An antibody Fv against a winged helix-turn-helix domain

A tryptophan sits in a short loop between two strands of the target, a winged helix-turn-helix domain-containing protein from Bacillota. It offers a partner both a broad aromatic ring and a backbone able to form hydrogen bonds.

Target sequence: LMGALGSNTTAQEKTLLAFKGLTIDLNTYTVHTNKEEISLTGKELELLKFFTSNPGQVFTKTQLFRNVWDDNYIEDDNTVMVHIRKLRKKIEINPSNPKFIQTVWGIGYKFVGEKLED

Starting antibody Fv: VH: QVQLVQSGAEVKKPGASVKVSCKASGYTLENYGISWVRQAPGQGIEWMGWIYLVVGYANYAQKVQGRVTMTTDRSTSTAYMDLRSLRSDDTAVYYCARNSPDQEDDDPNAGTIDVWGQGTTVTVSS VL: DVVMTQSPLSLPVTLGQPASISCRSSQSLLSFLGTNLLNWFQQRPGQSPRRLIYKASTRASGVPDRFSGSGSGTDFTLKISRVEAEDVGFYYCMQNKGPQGTFGGGTKVEIK

Co-folded model of the target and the binder:
Amino acid sequence: LMGALGSNTTAQEKTLLAFKGLTIDLNTYTVHTNKEEISLTGKELELLKFFTSNPGQVFTKTQLFRNVWDDNYIEDDNTVMVHIRKLRKKIEINPSNPKFIQTVWGIGYKFVGEKLED
Amino acid sequence: QVQLVQSGAEVKKPGASVKVSCKASGYTLENYGISWVRQAPGQGIEWMGWIYLVVGYANYAQKVQGRVTMTTDRSTSTAYMDLRSLRSDDTAVYYCARNSPDQEDDDPNAGTIDVWGQGTTVTVSS
Amino acid sequence: DVVMTQSPLSLPVTLGQPASISCRSSQSLLSFLGTNLLNWFQQRPGQSPRRLIYKASTRASGVPDRFSGSGSGTDFTLKISRVEAEDVGFYYCMQNKGPQGTFGGGTKVEIK
């Protein structure tokens, strides 16, 4: 991904993760939802990328923290919850009834989405 | 119709074990838990623990830790509560209840018990 | 453990009059995100409990609007604006903020 000239020229890799109602552009740090393009922060994109790479899998706050934040951060339950809230505000039609990032009672969160084929 | 249907009443002697079943129906099981509580005659409600039905992860109240095992059978959508080394003070009505997530709050513990089973009377007497 | 204390333990009421039940928590029930993790349940004689209120003030589906919940942090109240005969039974508060949920001791509502 850091091979700026060679990688972009020789292999037009798909930098889009497409789901019904949600497209993620990994190059520009943007999401497209409901006719809108929305910019994500770096951690928001990393969190969303982790979720969408593991659809249907339930993760605890601790597991999400360990996979998205580096080892030098002190884990804080609030960090994950704040970013879940930020992501929901940006990608959900109704953040109060989310369709993509869903809460699993007593455990954590999962991503649900119908992946679109090429 | 979301339903939790429990197994029938049981009479046990001290030292025995009891296993109560709770069959869930009428909803997609993902995202939900099952709590187990009990209510002794003339007493309030005592929380015993919960289990996440889809993967069988359980958490127990300290008071019953070591004597209770909560399990699931995903193929039948049934949760079980097995209470061992019964004592007379375990005489109670045992309930299963569904834990429903609060999708508006980003804390996985934000939610409530929204549906209750009909109860299972367990009597422990010699 | 989070200790839930209800008062009164017994509440004789007159039909058509208001009723109020108090619930106090030994710890704040506010989540980091500002939600009060406090629930109210009704148990009519011979029946299993049913949910009345969650998040301290949100009425569950199918619950008459004569029931309301209020309060924040450690002090919560369930009110019945006009008691009906069908409201007889036990009422319980429950917290779900701690690692284990806990119930209050219950309040028996009866018609005098």

All structures and binding outcomes described here were computed, and none was measured experimentally. Numbering runs sequentially along each chain and follows no antibody scheme. Binder residues are marked VH or VL, and unmarked residues belong to the target.

In the starting model, VH W50, VH N99 and VH P101 gathered around that tryptophan, W105, while VH N31 paired with its backbone. CDR-H3 also reached the helix bearing M81, R85 and R88, where CDR-L1 joined it.

In the presence of VH N99L, predicted binding appeared diminished relative to the start. The CDR-H3 asparagine had rested against W105, whereas the leucine design could not be placed reliably on the target. The two side chains are similar in size, so the polarity or flat shape of the amide may have mattered. The starting design was retained.

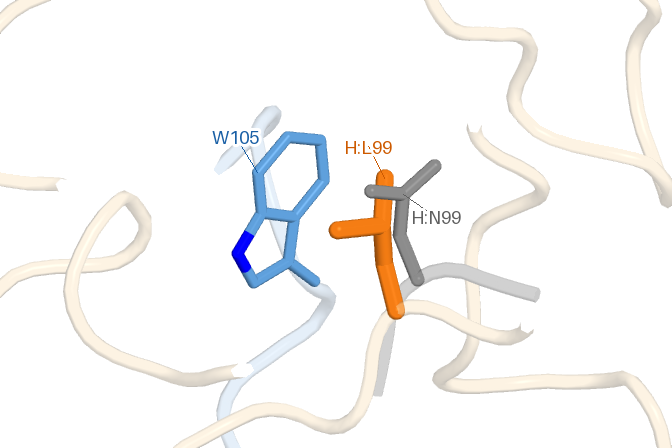
VH N99L beside target W105, with the old side chain in gray, the new one in orange and the target in blue. Each close-up shows one of several predicted models, with close polar atoms joined by dashes; the text counts only contacts that most of the models share.

For VH D106Q, the predicted outcome was a gain of affinity. The CDR-H3 aspartate had formed salt bridges with R85 and R88. Glutamine gave these up, preserved the packing against I84 and R85 and the backbone hydrogen bond to target Y109, and also reached M81. A longer, neutral side chain may suit this partly hydrophobic surface because it sheds water more cheaply than a carboxylate. This became the best design so far.

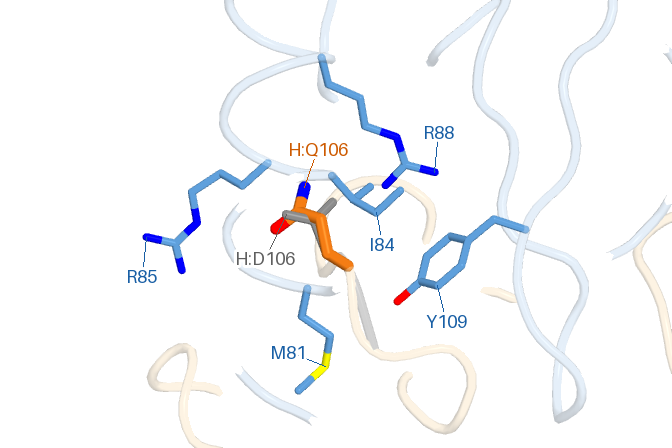
VH D106Q with target M81, I84, R85, R88 and Y109.

Predicted affinity for the design combining VH V55F and VL Q100P stayed about the same. In CDR-H2, phenylalanine reached V58, where valine had made no lasting contact. The CDR-L3 position had no steady partner as either glutamine or proline. Neither mutation was kept.

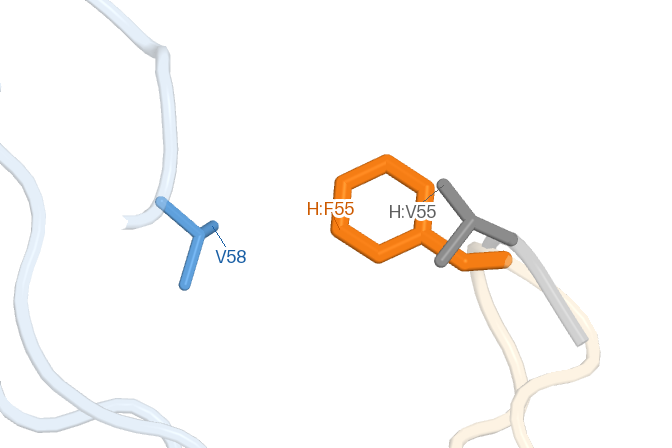
VH V55F with target V58.

After VH Q106D and VH G111V, the modelled interface was far less stable, and no dependable binding arrangement emerged. Restoring aspartate merely recreated the starting sequence, which did have a defined interface, so suspicion fell on the valine. The glycine it replaced had no steady target contact, but may have allowed CDR-H3 a shape that a branched residue could not adopt. The pair was discarded.

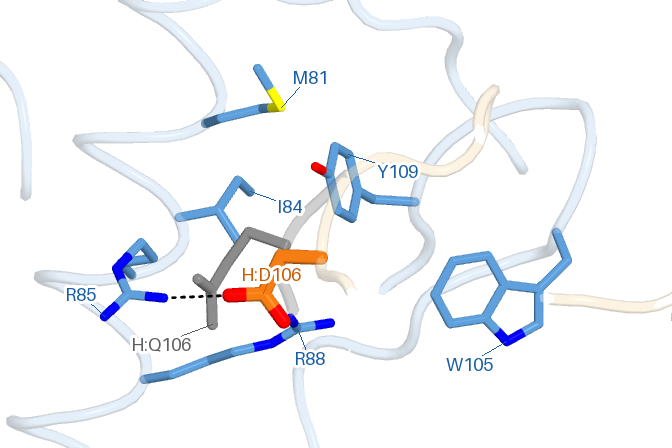
VH Q106D with target M81, I84, R85, R88, W105 and Y109.

The prediction for VH G33K was that binding fell sharply. This CDR-H1 glycine had only grazed W105, and with lysine the binder found no convincing placement. A long, charged side chain probably could not be accommodated so near the tryptophan. Glycine stayed.

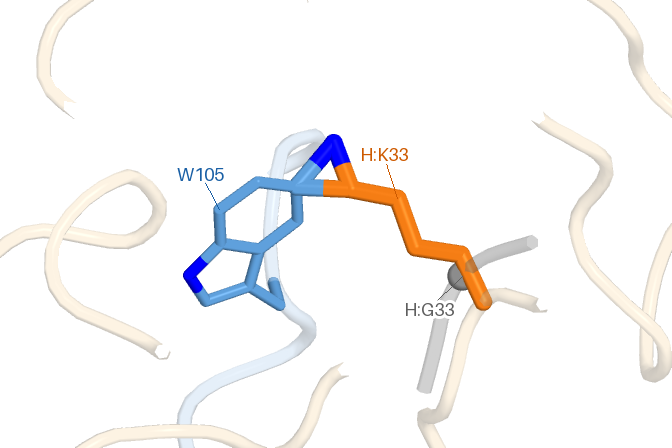
VH G33K with target W105.

Carrying VH Y52N and VH Q106D, the binder was about level with the best design so far in predicted binding. The CDR-H2 tyrosine had lain against V104 and I107, while asparagine only brushed these and W105. Aspartate recovered its salt bridges and lost M81. Since aspartate alone had been less favorable than glutamine, the tie suggested that the asparagine made up the difference, although its sparse contacts did not show how. The pair was not adopted.

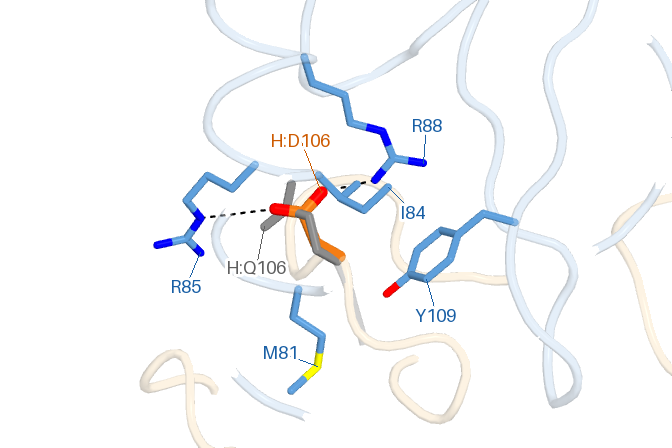
VH Q106D with target M81, I84, R85, R88 and Y109.

With VH V55F alone added to the best design so far, predicted binding appeared essentially unaffected. The ring again met V58, a contact that apparently offered little by itself, and valine remained.

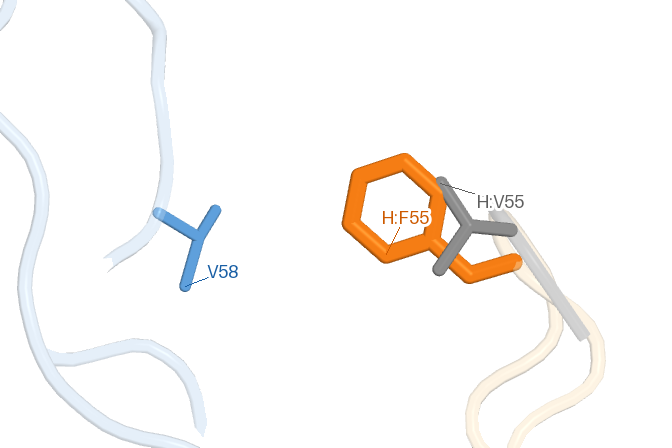
VH V55F beside target V58.

For VH Y52N together with VH N109Y, the predicted outcome was higher affinity. VH N52 donated or accepted a hydrogen bond at the W105 backbone while staying against I107. In CDR-H3, VH N109 had only skimmed W105 and G106; the tyrosine settled against G106 and used its own backbone to hydrogen-bond to W105. Closer pairing with the target loop was a plausible explanation, though the share due to each mutation was uncertain. Both joined VH D106Q in the best design so far.

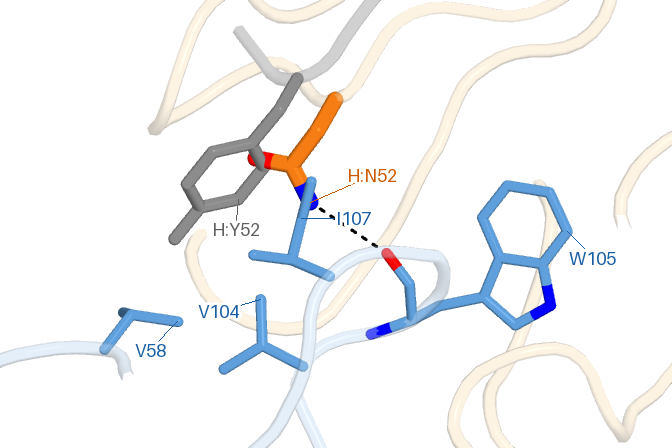
VH Y52N with target V58, V104, W105 and I107.

Predicted affinity for the design with VH N31L and VH G33M went down steeply. VH N31 had hydrogen-bonded to Q102, K110 and the W105 backbone, and leucine left only glancing contacts. Methionine lay across W105, G106 and I107, and VH A110 gained a backbone hydrogen bond to W105, but VH W50 lost I107 and VH N52 lost its bond to W105. Either the missing polar bonds or crowding beside the loop could have been responsible. Both mutations were dropped.

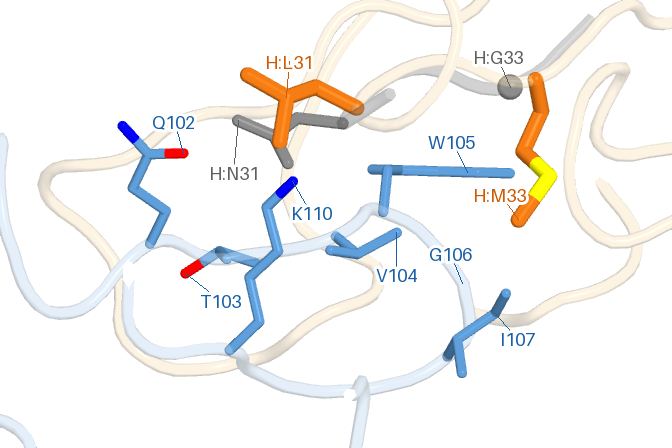
VH N31L and VH G33M with target Q102 through I107 and K110.

After VH W50Y and VL F32K, the interface was predicted to be much less stable. VH W50 had spanned W105, G106 and I107, whereas the smaller tyrosine covered only W105. In CDR-L1, lysine exchanged the phenylalanine's contacts with N78 and V82 for a salt bridge to D77. Elsewhere, VH V55 reached I107 and VH Q106 hydrogen-bonded to R85, but VH Y57 left I107 and VH Y109 lost its bond to W105. The new interactions seemingly could not replace the aromatic packing, though neither mutation could be blamed separately. Neither was kept.

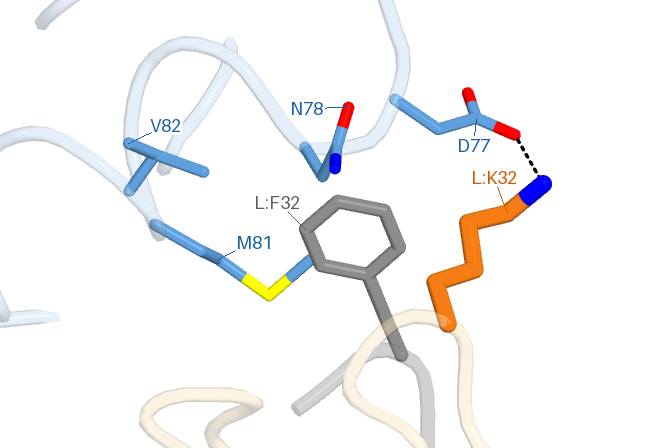
VL F32K with target D77, N78, M81 and V82.

The call for VH N52R with VH Q106I was a large fall in predicted binding. Isoleucine kept the backbone bond to target Y109 and touched more of the helix, adding M81 and R88. Arginine stayed against I107 but lacked the bond to W105, while VH W50 lost G106 and I107 and VH Y57 also lost I107. This pattern suggested that arginine disturbed CDR-H2, without excluding a cost from isoleucine. The design was set aside.

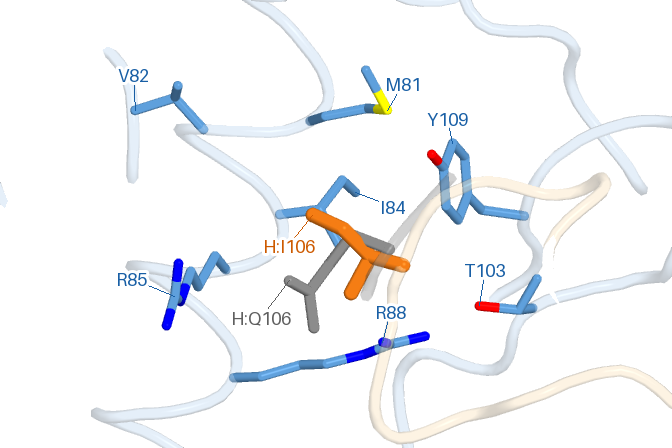
VH Q106I with target residues including M81, I84, R85, R88 and Y109.

Carrying VL L33R, the binder was about unchanged in predicted binding. Like leucine, the CDR-L1 arginine leaned on R85, but it also brought like charges close together. Retained packing and screening by water may have made this tolerable. Leucine was left in place.

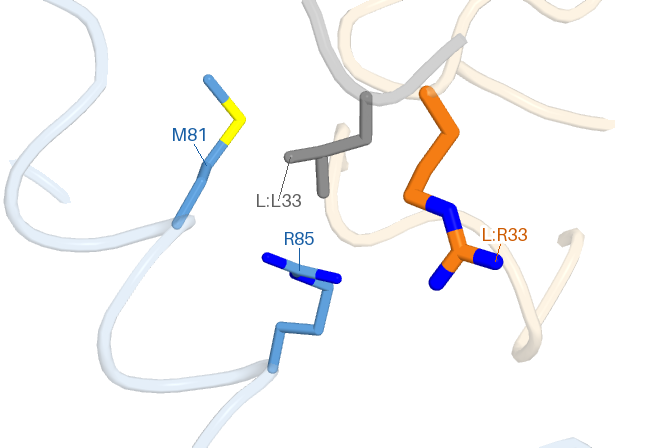
VL L33R with target M81 and R85.

In the presence of VH Y57W, modelled binding appeared much the same. The larger CDR-H2 ring maintained the contact with I107 and extended to T60, with no evident benefit. It was not carried forward.

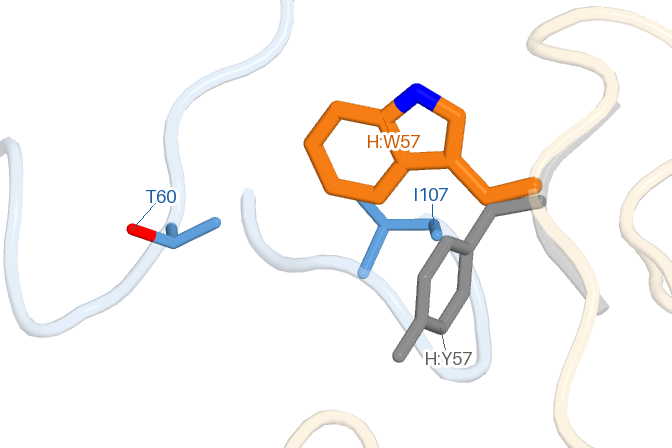
VH Y57W with target T60 and I107.

For VH P108H, the predicted outcome was a large loss of affinity. The CDR-H3 proline had nestled against target K61, G108 and Y109. Histidine preserved the backbone pairing with G106 but traded target Y109 for packing against G106 and I107, and VH W50 lost its hold on I107. Proline's compact ring probably both fitted this surface and stiffened the binder's loop, and it was retained.

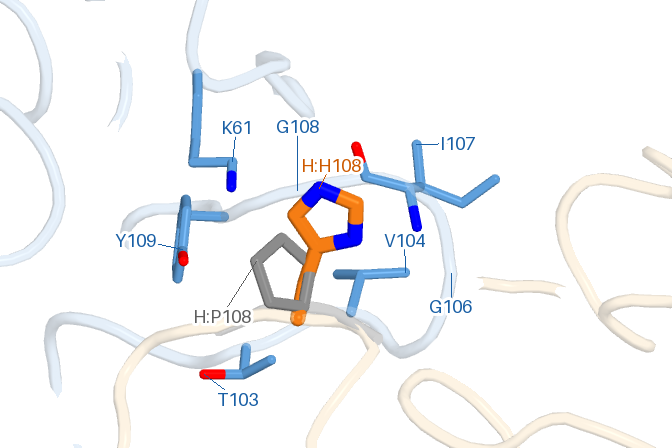
VH P108H with target residues including K61, G106, I107, G108 and Y109.

Predicted affinity for the VH N99W design dropped far below that of the best design so far. Both side chains lay against W105, so the contacts did not explain the loss. Together with the earlier leucine, the result suggested a position better suited to a small polar residue than to a hydrophobic one. Asparagine stayed.

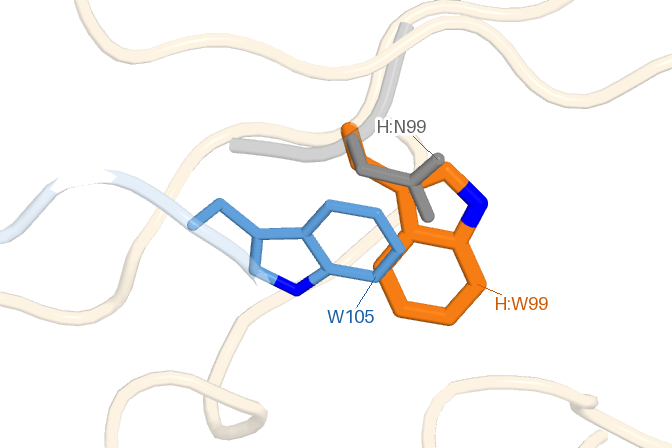
VH N99W with target W105.

After VH Y57V, the modelled interface was about as stable as before. Valine still reached I107, as tyrosine and tryptophan had, implying that this contact did not require a ring. The mutation was not adopted.

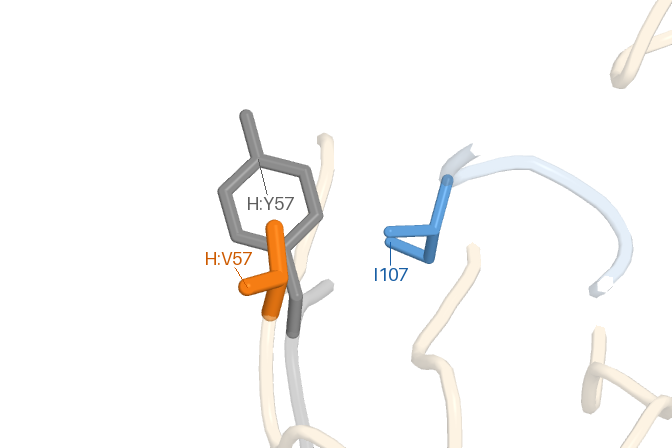
VH Y57V with target I107.

The prediction for VH V55F, now alongside VH N52, VH Q106 and VH Y109, was that binding went up. Valine had no steady partner, whereas phenylalanine covered V58, V104 and I107, although VH N52 lost its hydrogen bond to W105. In the earlier designs the ring had reached only V58. VH Y52 had originally occupied V104 and I107, so its replacement by a smaller residue probably opened this hydrophobic patch. The mutation was kept.

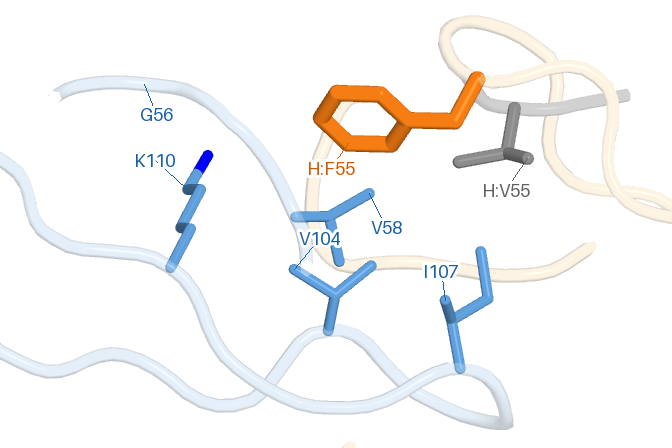
VH V55F with target G56, V58, V104, I107 and K110.

The best design overall carried VH Y52N, VH V55F, VH D106Q and VH N109Y, with VL unchanged. It was predicted to bind far better than the start, with moderate confidence in the modelled interface.

Final sequence: VH: QVQLVQSGAEVKKPGASVKVSCKASGYTLENYGISWVRQAPGQGIEWMGWINLVFGYANYAQKVQGRVTMTTDRSTSTAYMDLRSLRSDDTAVYYCARNSPDQEDQDPYAGTIDVWGQGTTVTVSS VL: DVVMTQSPLSLPVTLGQPASISCRSSQSLLSFLGTNLLNWFQQRPGQSPRRLIYKASTRASGVPDRFSGSGSGTDFTLKISRVEAEDVGFYYCMQNKGPQGTFGGGTKVEIK

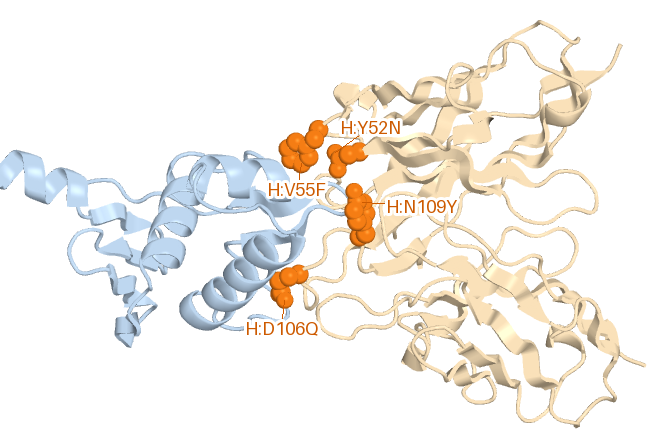
The whole final complex, with the target in pale blue, the binder in pale orange and side chains that differ from the start as orange spheres.

The predictions favored a binder that enclosed the W105 loop and hydrogen-bonded to its backbone. That arrangement used amides at VH N31 and VH N99, broad rings at VH W50 and VH Y109, and the compact VH P108, with VH E30 pairing with K110 nearby. The patch formed by V58, V104 and I107 rewarded VH F55 only in the design that also had the small VH N52 and VH Y109, showing that a neutral mutation can merit another try once its neighbors change. Along the helix, neutral VH Q106 was preferred to a salt-bridging aspartate, while VH Q103 hydrogen-bonded to R88 and VL F32 supplied aromatic packing. VH Y57 and VL L33 tolerated the replacements tried.

The predictions argued against long side chains in place of VH G33, hydrophobic replacements for VH N99, histidine in place of VH P108 and, by inference, valine in place of VH G111. They also warned against adding contacts at the expense of existing ones around the tryptophan loop: every design in which VH W50 lost its contact with I107 was predicted to bind far more weakly.